# RecX and a three-helix minibinder: questions on the interface

The target is RecX from Endozoicomonas, possibly just one domain of it; RecX proteins are known as regulators of the recombinase RecA. The binding site sets a mixed chemical problem. Greasy residues (L93, L106, L110, V125) and the aromatic Y98 and W132 call for nonpolar partners, while H105, R112, H113, H119 and D121 call for polar or charged ones. A 64-residue minibinder must satisfy both with helices 2 and 3.

Structures and outcomes alike are computed predictions, not laboratory measurements, and whether any of these designs really binds is unknown. Some mutants get no placement the model trusts, so their new contacts cannot be read.

Target sequence: MEITSERNHPIQQSESNRQIFQWASDELEKKGYSRKISARIIKKMMIRMKDQKASFIQWVTDRPVYTESHYHKQHKARLFIQHQVSRMIVRSLMKKGYPKQSACHLAYTLIRHAGGPEHCDITAVLEATKSWPKLKRP

Starting design, the first current lead: MSVEEKFERLAEEFRRLPSISFKTIDEFFERTREIAKELGSSSEETRLQIEAAKVILQKMAEQQ

Predicted starting complex, target first:
């Protein structure tokens, strides 16, 4: 019999990935996320937080009740933050001597590929800019 | 072949280009993304994209 029973105690980080996944799915469905949406965001976040189970559990606990408008607002907020971070990277590269057009293209493309603001990726990118090579002038 | 070896071969291919353009930069990042997917961690994927950016900037600086 493989039917899972209702959880009788708070989820713990010591539990298996399968148990944590099932718990997260149940919690998000209680908050109104469809099974499809829940599975997609849980898989993504479990991969990104694979050694940070306590943080993942907190993230699931803190998720707001689903609304179509809320989901859209989160997407817009993510794009806004990516844009602001890209501007910071552009400013840093221009201080190092890179032309604005090249700095803009690189910053935007890097942030688009490095992921969104929900990860510590942006902090790592900004820290890395400090060590990037300075462009020498003629 | 390991992720690191795949990336180093890609980076060397990029370094050998006689010049770079926005198109070749975009292609390098996209190919890096395909390799980075094998890592399974967003922090490691970000690390590889940061390394790709460093390779691009080094090549731009060399052509100055």
């Amino acid at each position: 019999m493989e039917i899972t029973s209702e959880r009788n105690h708070p989820i713990q980080q010591s539990e298996s990935n399968r148990q944590i996944f099932q718990w997260a799915s149940d919690e998000l469905e209680k908050k109104g996320y469809s099974r499809k949406i829940s599975a997609r965001i849980i898989k993504k976040m479990m991969i990104r937080m694979k050694d940070q189970k306590a943080s993942f559990i907190q993230w699931v606990t803190d998720r707001p009740v689903y609304t179509e408008s809320h989901y859209h607002k989160q997407h817009k907020a993510r794009l806004f933050i990516q844009h602001q971070v890209s501007r910071m990277i552009v400013r840093s590269l221009m201080k190092k001597g890179y032309p604005k057009q090249s700095a803009c293209h690189l910053a935007y493309t890097l942030i688009r590929h490095a992921g969104g603001p929900e990860h510590c990726d942006i902090t790592a990118v900004l820290e890395a800019t400090k060590s990037w090579p300075k462009l020498k002038r003629p | 072949m390991s992720v690191e070896e795949k990336f180093e071969r890609l980076a060397e291919e990029f370094r050998r280009l006689p010049s770079i353009s926005f198109k070749t930069i975009d292609e390098f990042f996209e190919r890096t993304r395909e390799i980075a997917k094998e890592l399974g961690s967003s922090s490691e994927e970000t690390r590889l994209q940061i390394e790709a950016a460093k390779v691009i900037l080094q090549k731009m600086a060399e052509q100055q």

## The histidine face

Q: The first mutant carries D26->E, E30->K and Q49->K. In the binder, D26 hydrogen-bonds to target H105, while E30 and Q49 both rest against target H113. What happens when all three change?

A: The mutant scores far below the current lead, which stays unchanged. No trusted placement remains. Two new positive charges near H113 and R112 may be unwelcome, but the three mutations cannot be separated.

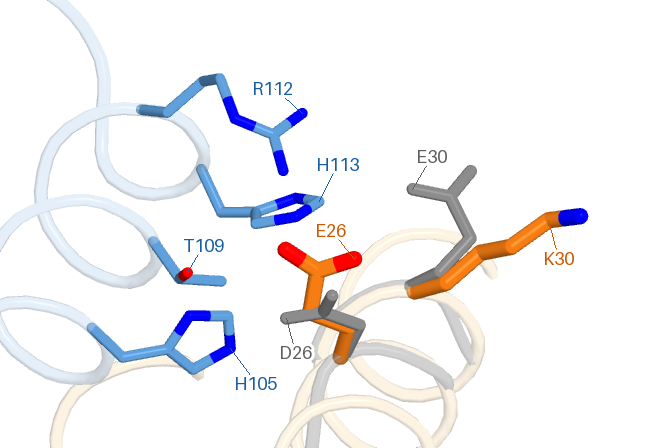
Binder mutations D26->E and E30->K near target H105, T109, R112 and H113, with the variant laid onto the earlier design's pose; old side chains are gray, new ones orange and target residues blue. Dashes in these pictures mark polar contacts in a single prediction; the discussion ignores those that don't recur across predictions.

Q: S42 sits on helix 3 and makes only slight contact with target H119. What does S42->R do?

A: It is predicted to be harmless, scoring about level with the current lead, and is not carried forward. R42 lies against H119 but also comes near target R48, another positive charge. The gain and the repulsion may roughly cancel.

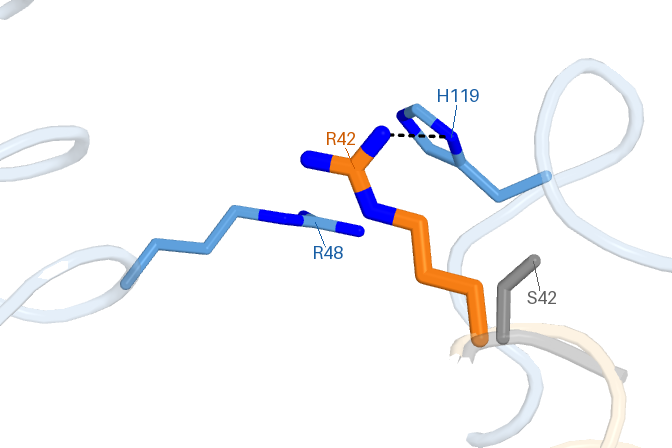
S42->R near target R48 and H119, with the old binder laid onto the new pose.

## The greasy patch and its surroundings

Q: The next mutant combines R33->K, I50->L and L57->F. R33 only grazes target H113; I50 sits against A124, V125 and A128; L57 meets L93, Y98, L106, W132 and P133. How does the trio fare?

A: It is predicted to be strongly harmful, and the current lead stands. The interface has no reliable placement. All three mutations keep the general character of the side chain, so a close fit may matter here, though nothing shows which one is to blame.

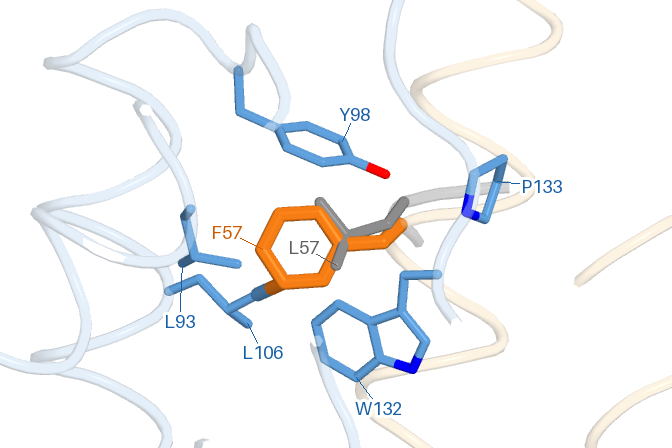
L57->F near target L93, Y98, L106, W132 and P133.

Q: Now take E30->S, S42->E and Q58->K together. E30 rests on target H113, S42 lightly meets H119, and Q58 lightly meets P133. Is this better or worse?

A: Far worse: the mutant falls well below the current lead, which is kept. No contacts can be read with confidence. Serine is shorter and uncharged, so losing E30's reach toward H113 may contribute, but the other two mutations could matter as much.

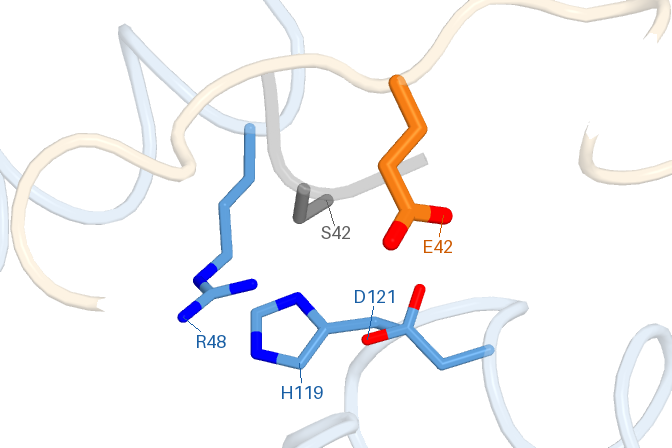
S42->E near target R48, H119 and D121, with the variant laid onto the earlier design's pose.

Q: Consider F22->I, L39->D and Q49->P. F22 touches target Q101, S102 and H105, and its backbone hydrogen-bonds to H105. L39 has no lasting target contact, and Q49 rests on H113. What is the result?

A: The trio scores far below the current lead and is dropped, with no dependable pose. Proline tends to disrupt a helix, so Q49->P may damage helix 3 itself; the separate shares remain unknown.

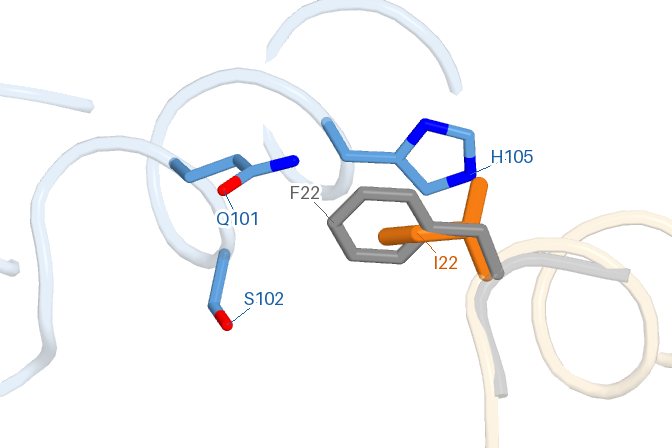
F22->I near target Q101, S102 and H105, with the variant laid onto the earlier design's pose.

## Around H119 and the helix flanks

Q: S42 returns alone, as S42->W. The serine has only a light touch on target H119. What does tryptophan do there?

A: It is predicted to be very harmful, and the current lead remains. The model finds no placement it trusts. Tryptophan is bulky and rigid, whereas arginine, tolerated here, is long and flexible, so rigid bulk may be the difficulty.

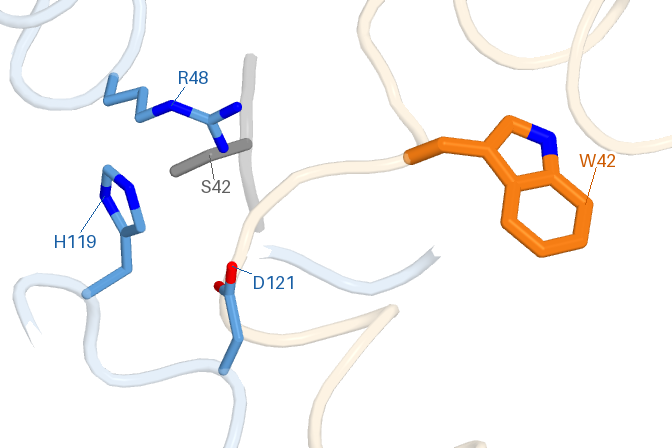
S42->W near target R48, H119 and D121, with the variant laid onto the earlier design's pose.

Q: I25, on helix 2, makes slight contact with target H105. What follows from I25->L?

A: A large drop below the current lead, which is retained. No trusted interface is left to inspect. The two side chains are equally greasy and similar in size, so the contacts do not explain so strong an effect.

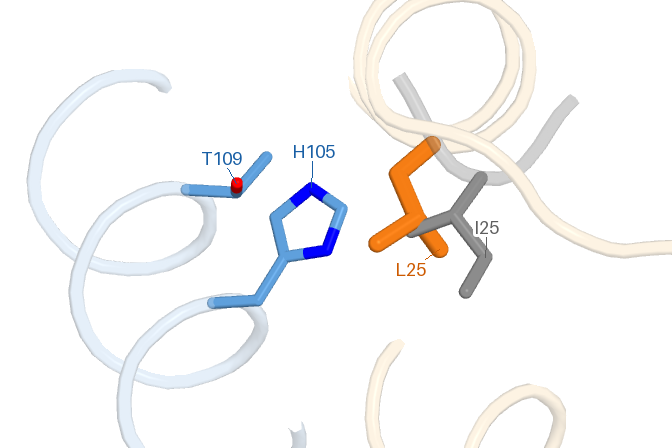
I25->L near target H105 and T109.

Q: K54, on helix 3, lightly meets target W132. How does K54->Y score?

A: Far below the current lead, so lysine stays. The pose is again unreliable. The mutation trades a flexible charged chain for an aromatic ring, but the recorded contacts do not show why that costs so much.

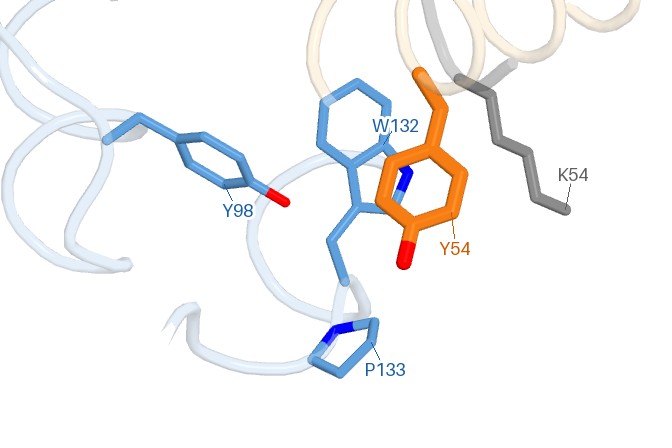
K54->Y near target Y98, W132 and P133.

## The C120 and D121 corner

Q: T46, on helix 3, sits against target D121. What does T46->Q bring?

A: It is predicted to be highly helpful, scoring far above the current lead, and becomes the new one. Q46 reaches A114 and C120, and its side chain hydrogen-bonds to the backbone of H119 and D121. Glutamine's longer polar chain probably explains this reach. Elsewhere, Q49 gains a hydrogen bond to H113, Q58 and A61 gain contact with P133, and F29 and E30 lose some contacts.

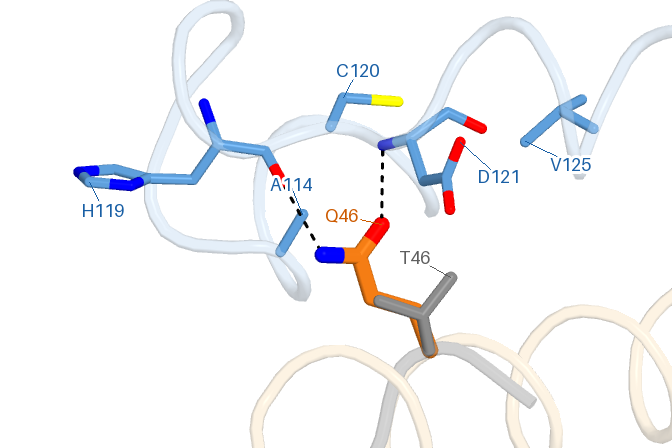
T46->Q near target A114, H119, C120, D121 and V125.

Q: With Q46 in the lead, a mutant carries S19->G, Q46->T and Q58->E. S19 has no lasting target contact, Q46 has the contacts just described, and Q58 rests on target P133. What now?

A: The mutant scores far below the current lead, so Q46 is kept. No confident contacts survive. Losing Q46's polar reach is a likely part of the cost, but the other two mutations are not ruled out.

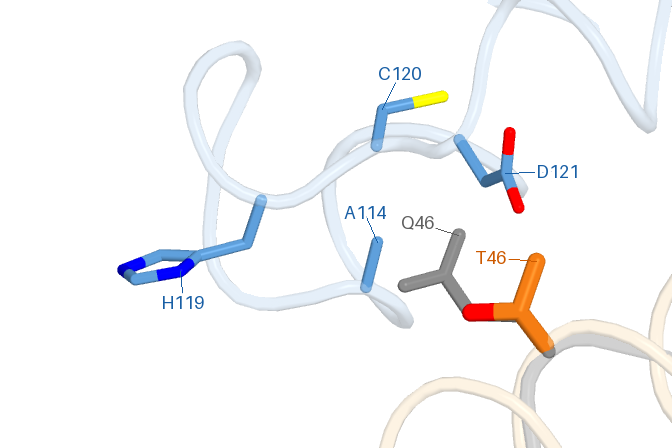
Q46->T near target A114, H119, C120 and D121, with the variant laid onto the earlier design's pose.

## The Y98, W132 and P133 end

Q: Next come D26->N, I50->V and L57->Y. D26 hydrogen-bonds to target H105; I50 touches A124 and V125; L57 covers L93, Y98, L106, W132 and P133, and its backbone hydrogen-bonds to Y98. What is the outcome?

A: Strongly harmful, by prediction; the current lead is unchanged and the new pose is not trustworthy. Tyrosine puts a polar hydroxyl into a mostly greasy setting, which may hurt, but three mutations share the blame.

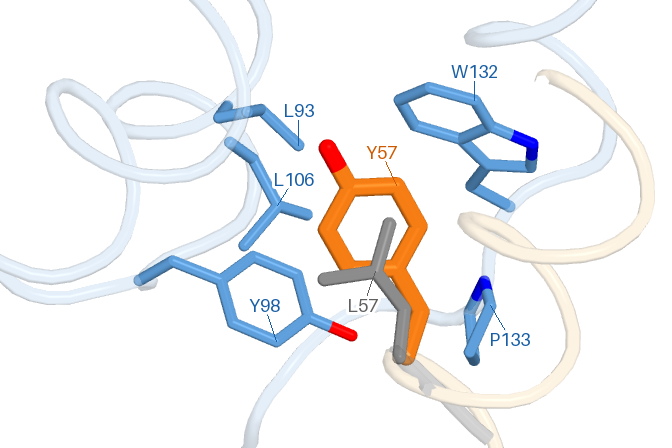
L57->Y near target L93, Y98, L106, W132 and P133, with the variant laid onto the earlier design's pose.

Q: A61, near the end of helix 3, rests on target P133. What does A61->V do alone?

A: It scores far below the current lead and is not kept. The model offers no reliable placement. Valine is only a little larger and just as nonpolar, so the contacts leave this drop unexplained.

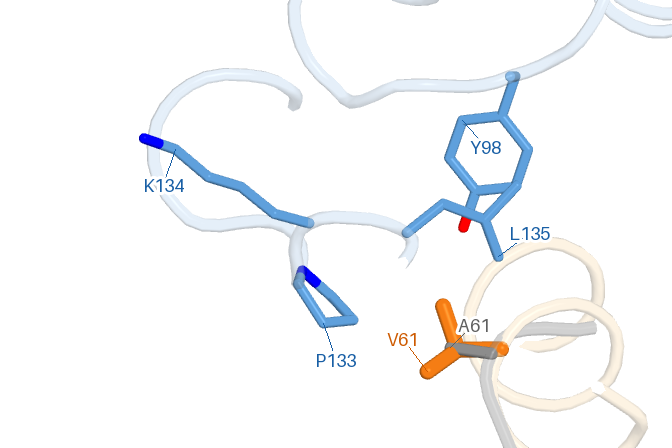
A61->V near target Y98, P133, K134 and L135.

Q: The same A61->V now comes with S42->R and Q58->E. S42 has no lasting contact in this lead, while Q58 and A61 both rest on target P133. Does the company matter?

A: It appears to. The trio scores above the current lead and replaces it. R42 lies on H119 and its side chain hydrogen-bonds to the backbone of A114; E58 keeps P133; V61 touches Y98, P133 and L135. L57 loses its backbone hydrogen bond to Y98. The wider contacts may help, but no single mutation can claim the gain.

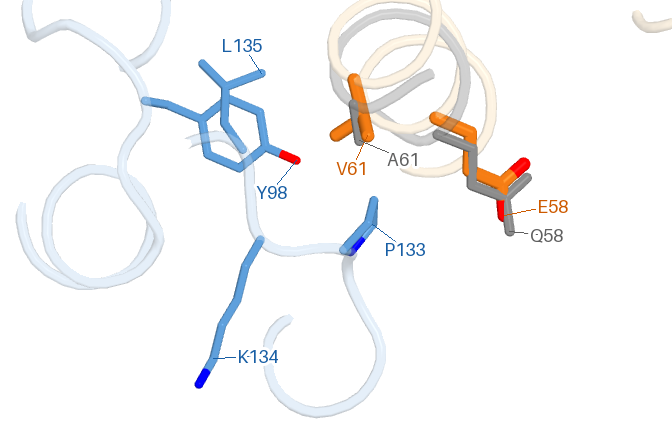
A61->V and Q58->E near target Y98, P133, K134 and L135.

## The chain start and the histidine face again

Q: S2, in the loop at the start of the binder, has no lasting target contact. What does S2->T change?

A: Very little: it is predicted to be harmless, about level with the current lead, and is not adopted. T2 still meets nothing on the target. Q46 loses its contact with C120, with no clear effect on the outcome.

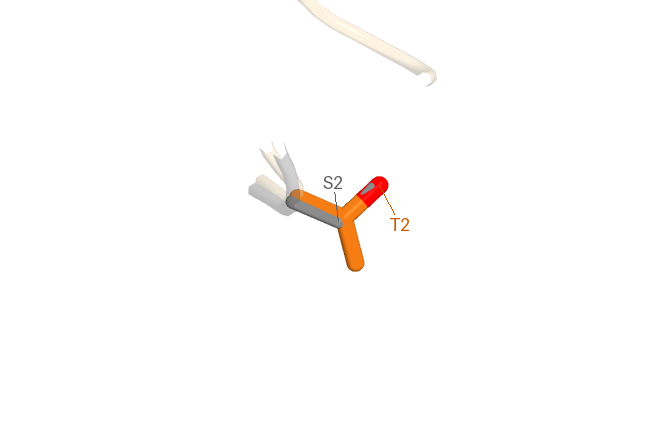
S2->T, with no target residue close enough to be drawn.

Q: F22 touches target Q101, S102 and H105. What does F22->M do?

A: It scores far below the current lead, and phenylalanine stays. M22 keeps only H105. D26 swaps its hydrogen bond to H105 for a salt bridge with R112, and E30 loses its polar links to R112 and H113. Methionine lacks an aromatic ring, which may be what this spot misses.

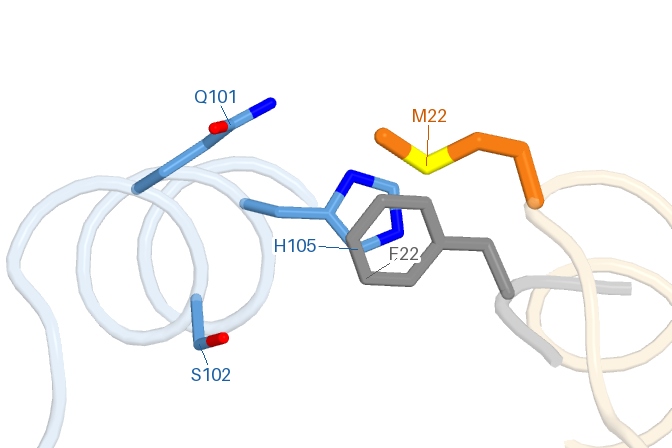
F22->M near target Q101, S102 and H105.

Q: D26 hydrogen-bonds to target H105. What happens with D26->N alone?

A: A severe predicted loss; the current lead holds, and the mutant has no trusted pose. Asparagine is nearly the same size and still polar but has no negative charge, so the charge probably matters beside H105 and R112.

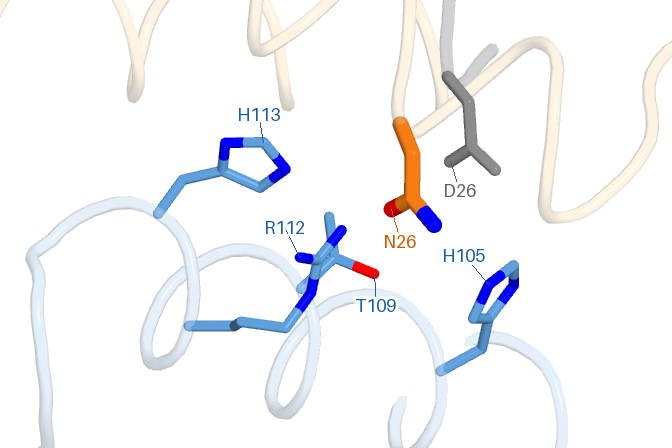
D26->N near target H105, T109, R112 and H113.

Q: Finally, S2->T, S19->G and Q49->I. S2 and S19 have no lasting target contact, while Q49 touches and hydrogen-bonds to target H113. Where does this mutant land?

A: Below the current lead, plainly but not drastically, so the lead survives. I49 still touches H113 but cannot hydrogen-bond through its side chain. E30 also loses its hydrogen bond to H113, and Q46 its contact with C120. The lost polarity may explain the drop, though S19->G is not excluded.

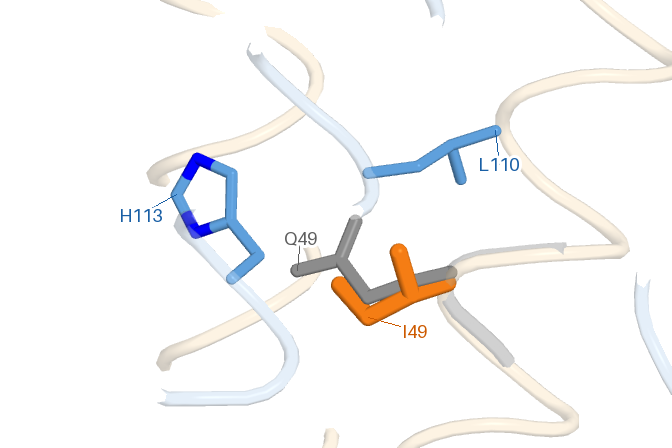
Q49->I near target L110 and H113.

The overall best is therefore the mutant with S42->R, Q58->E and A61->V added to T46->Q. It is predicted to be far better than the starting design.

Final design: MSVEEKFERLAEEFRRLPSISFKTIDEFFERTREIAKELGSRSEEQRLQIEAAKVILEKMVEQQ

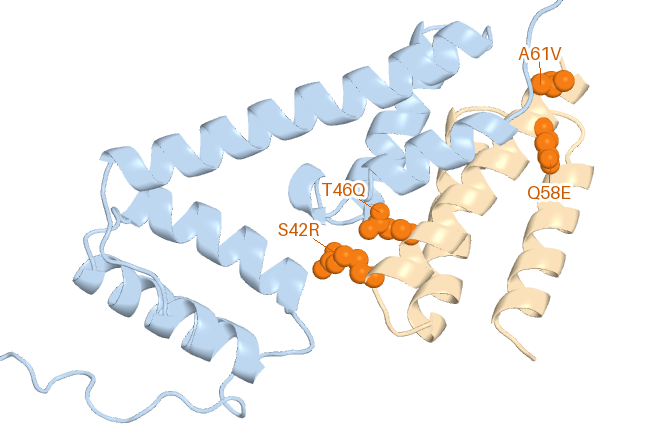
The whole final complex, with the target pale blue, the binder pale orange, and side chains that differ from the start as orange spheres.

## What this target wants from a binder

The predictions favor a negative charge at binder position 26, facing H105 and R112, and an aromatic side chain at 22. Position 46 wants a long polar chain such as glutamine, reaching the backbone of H119 and D121; this is the clearest single gain.

Positions 50 and 57 carry the greasy contacts, and their isoleucine and leucine look worth keeping, although their replacements came only in groups. The same doubt applies to E30 and Q49, whose polar contacts with H113 seem useful. At 42, arginine is tolerated alone and present in the best design, while tryptophan is predicted to be very harmful. Valine at 61 scores well only alongside R42 and E58, so these positions are best judged together.

The predictions advise against replacing I25 or K54 casually, even though their contacts are slight and do not explain why.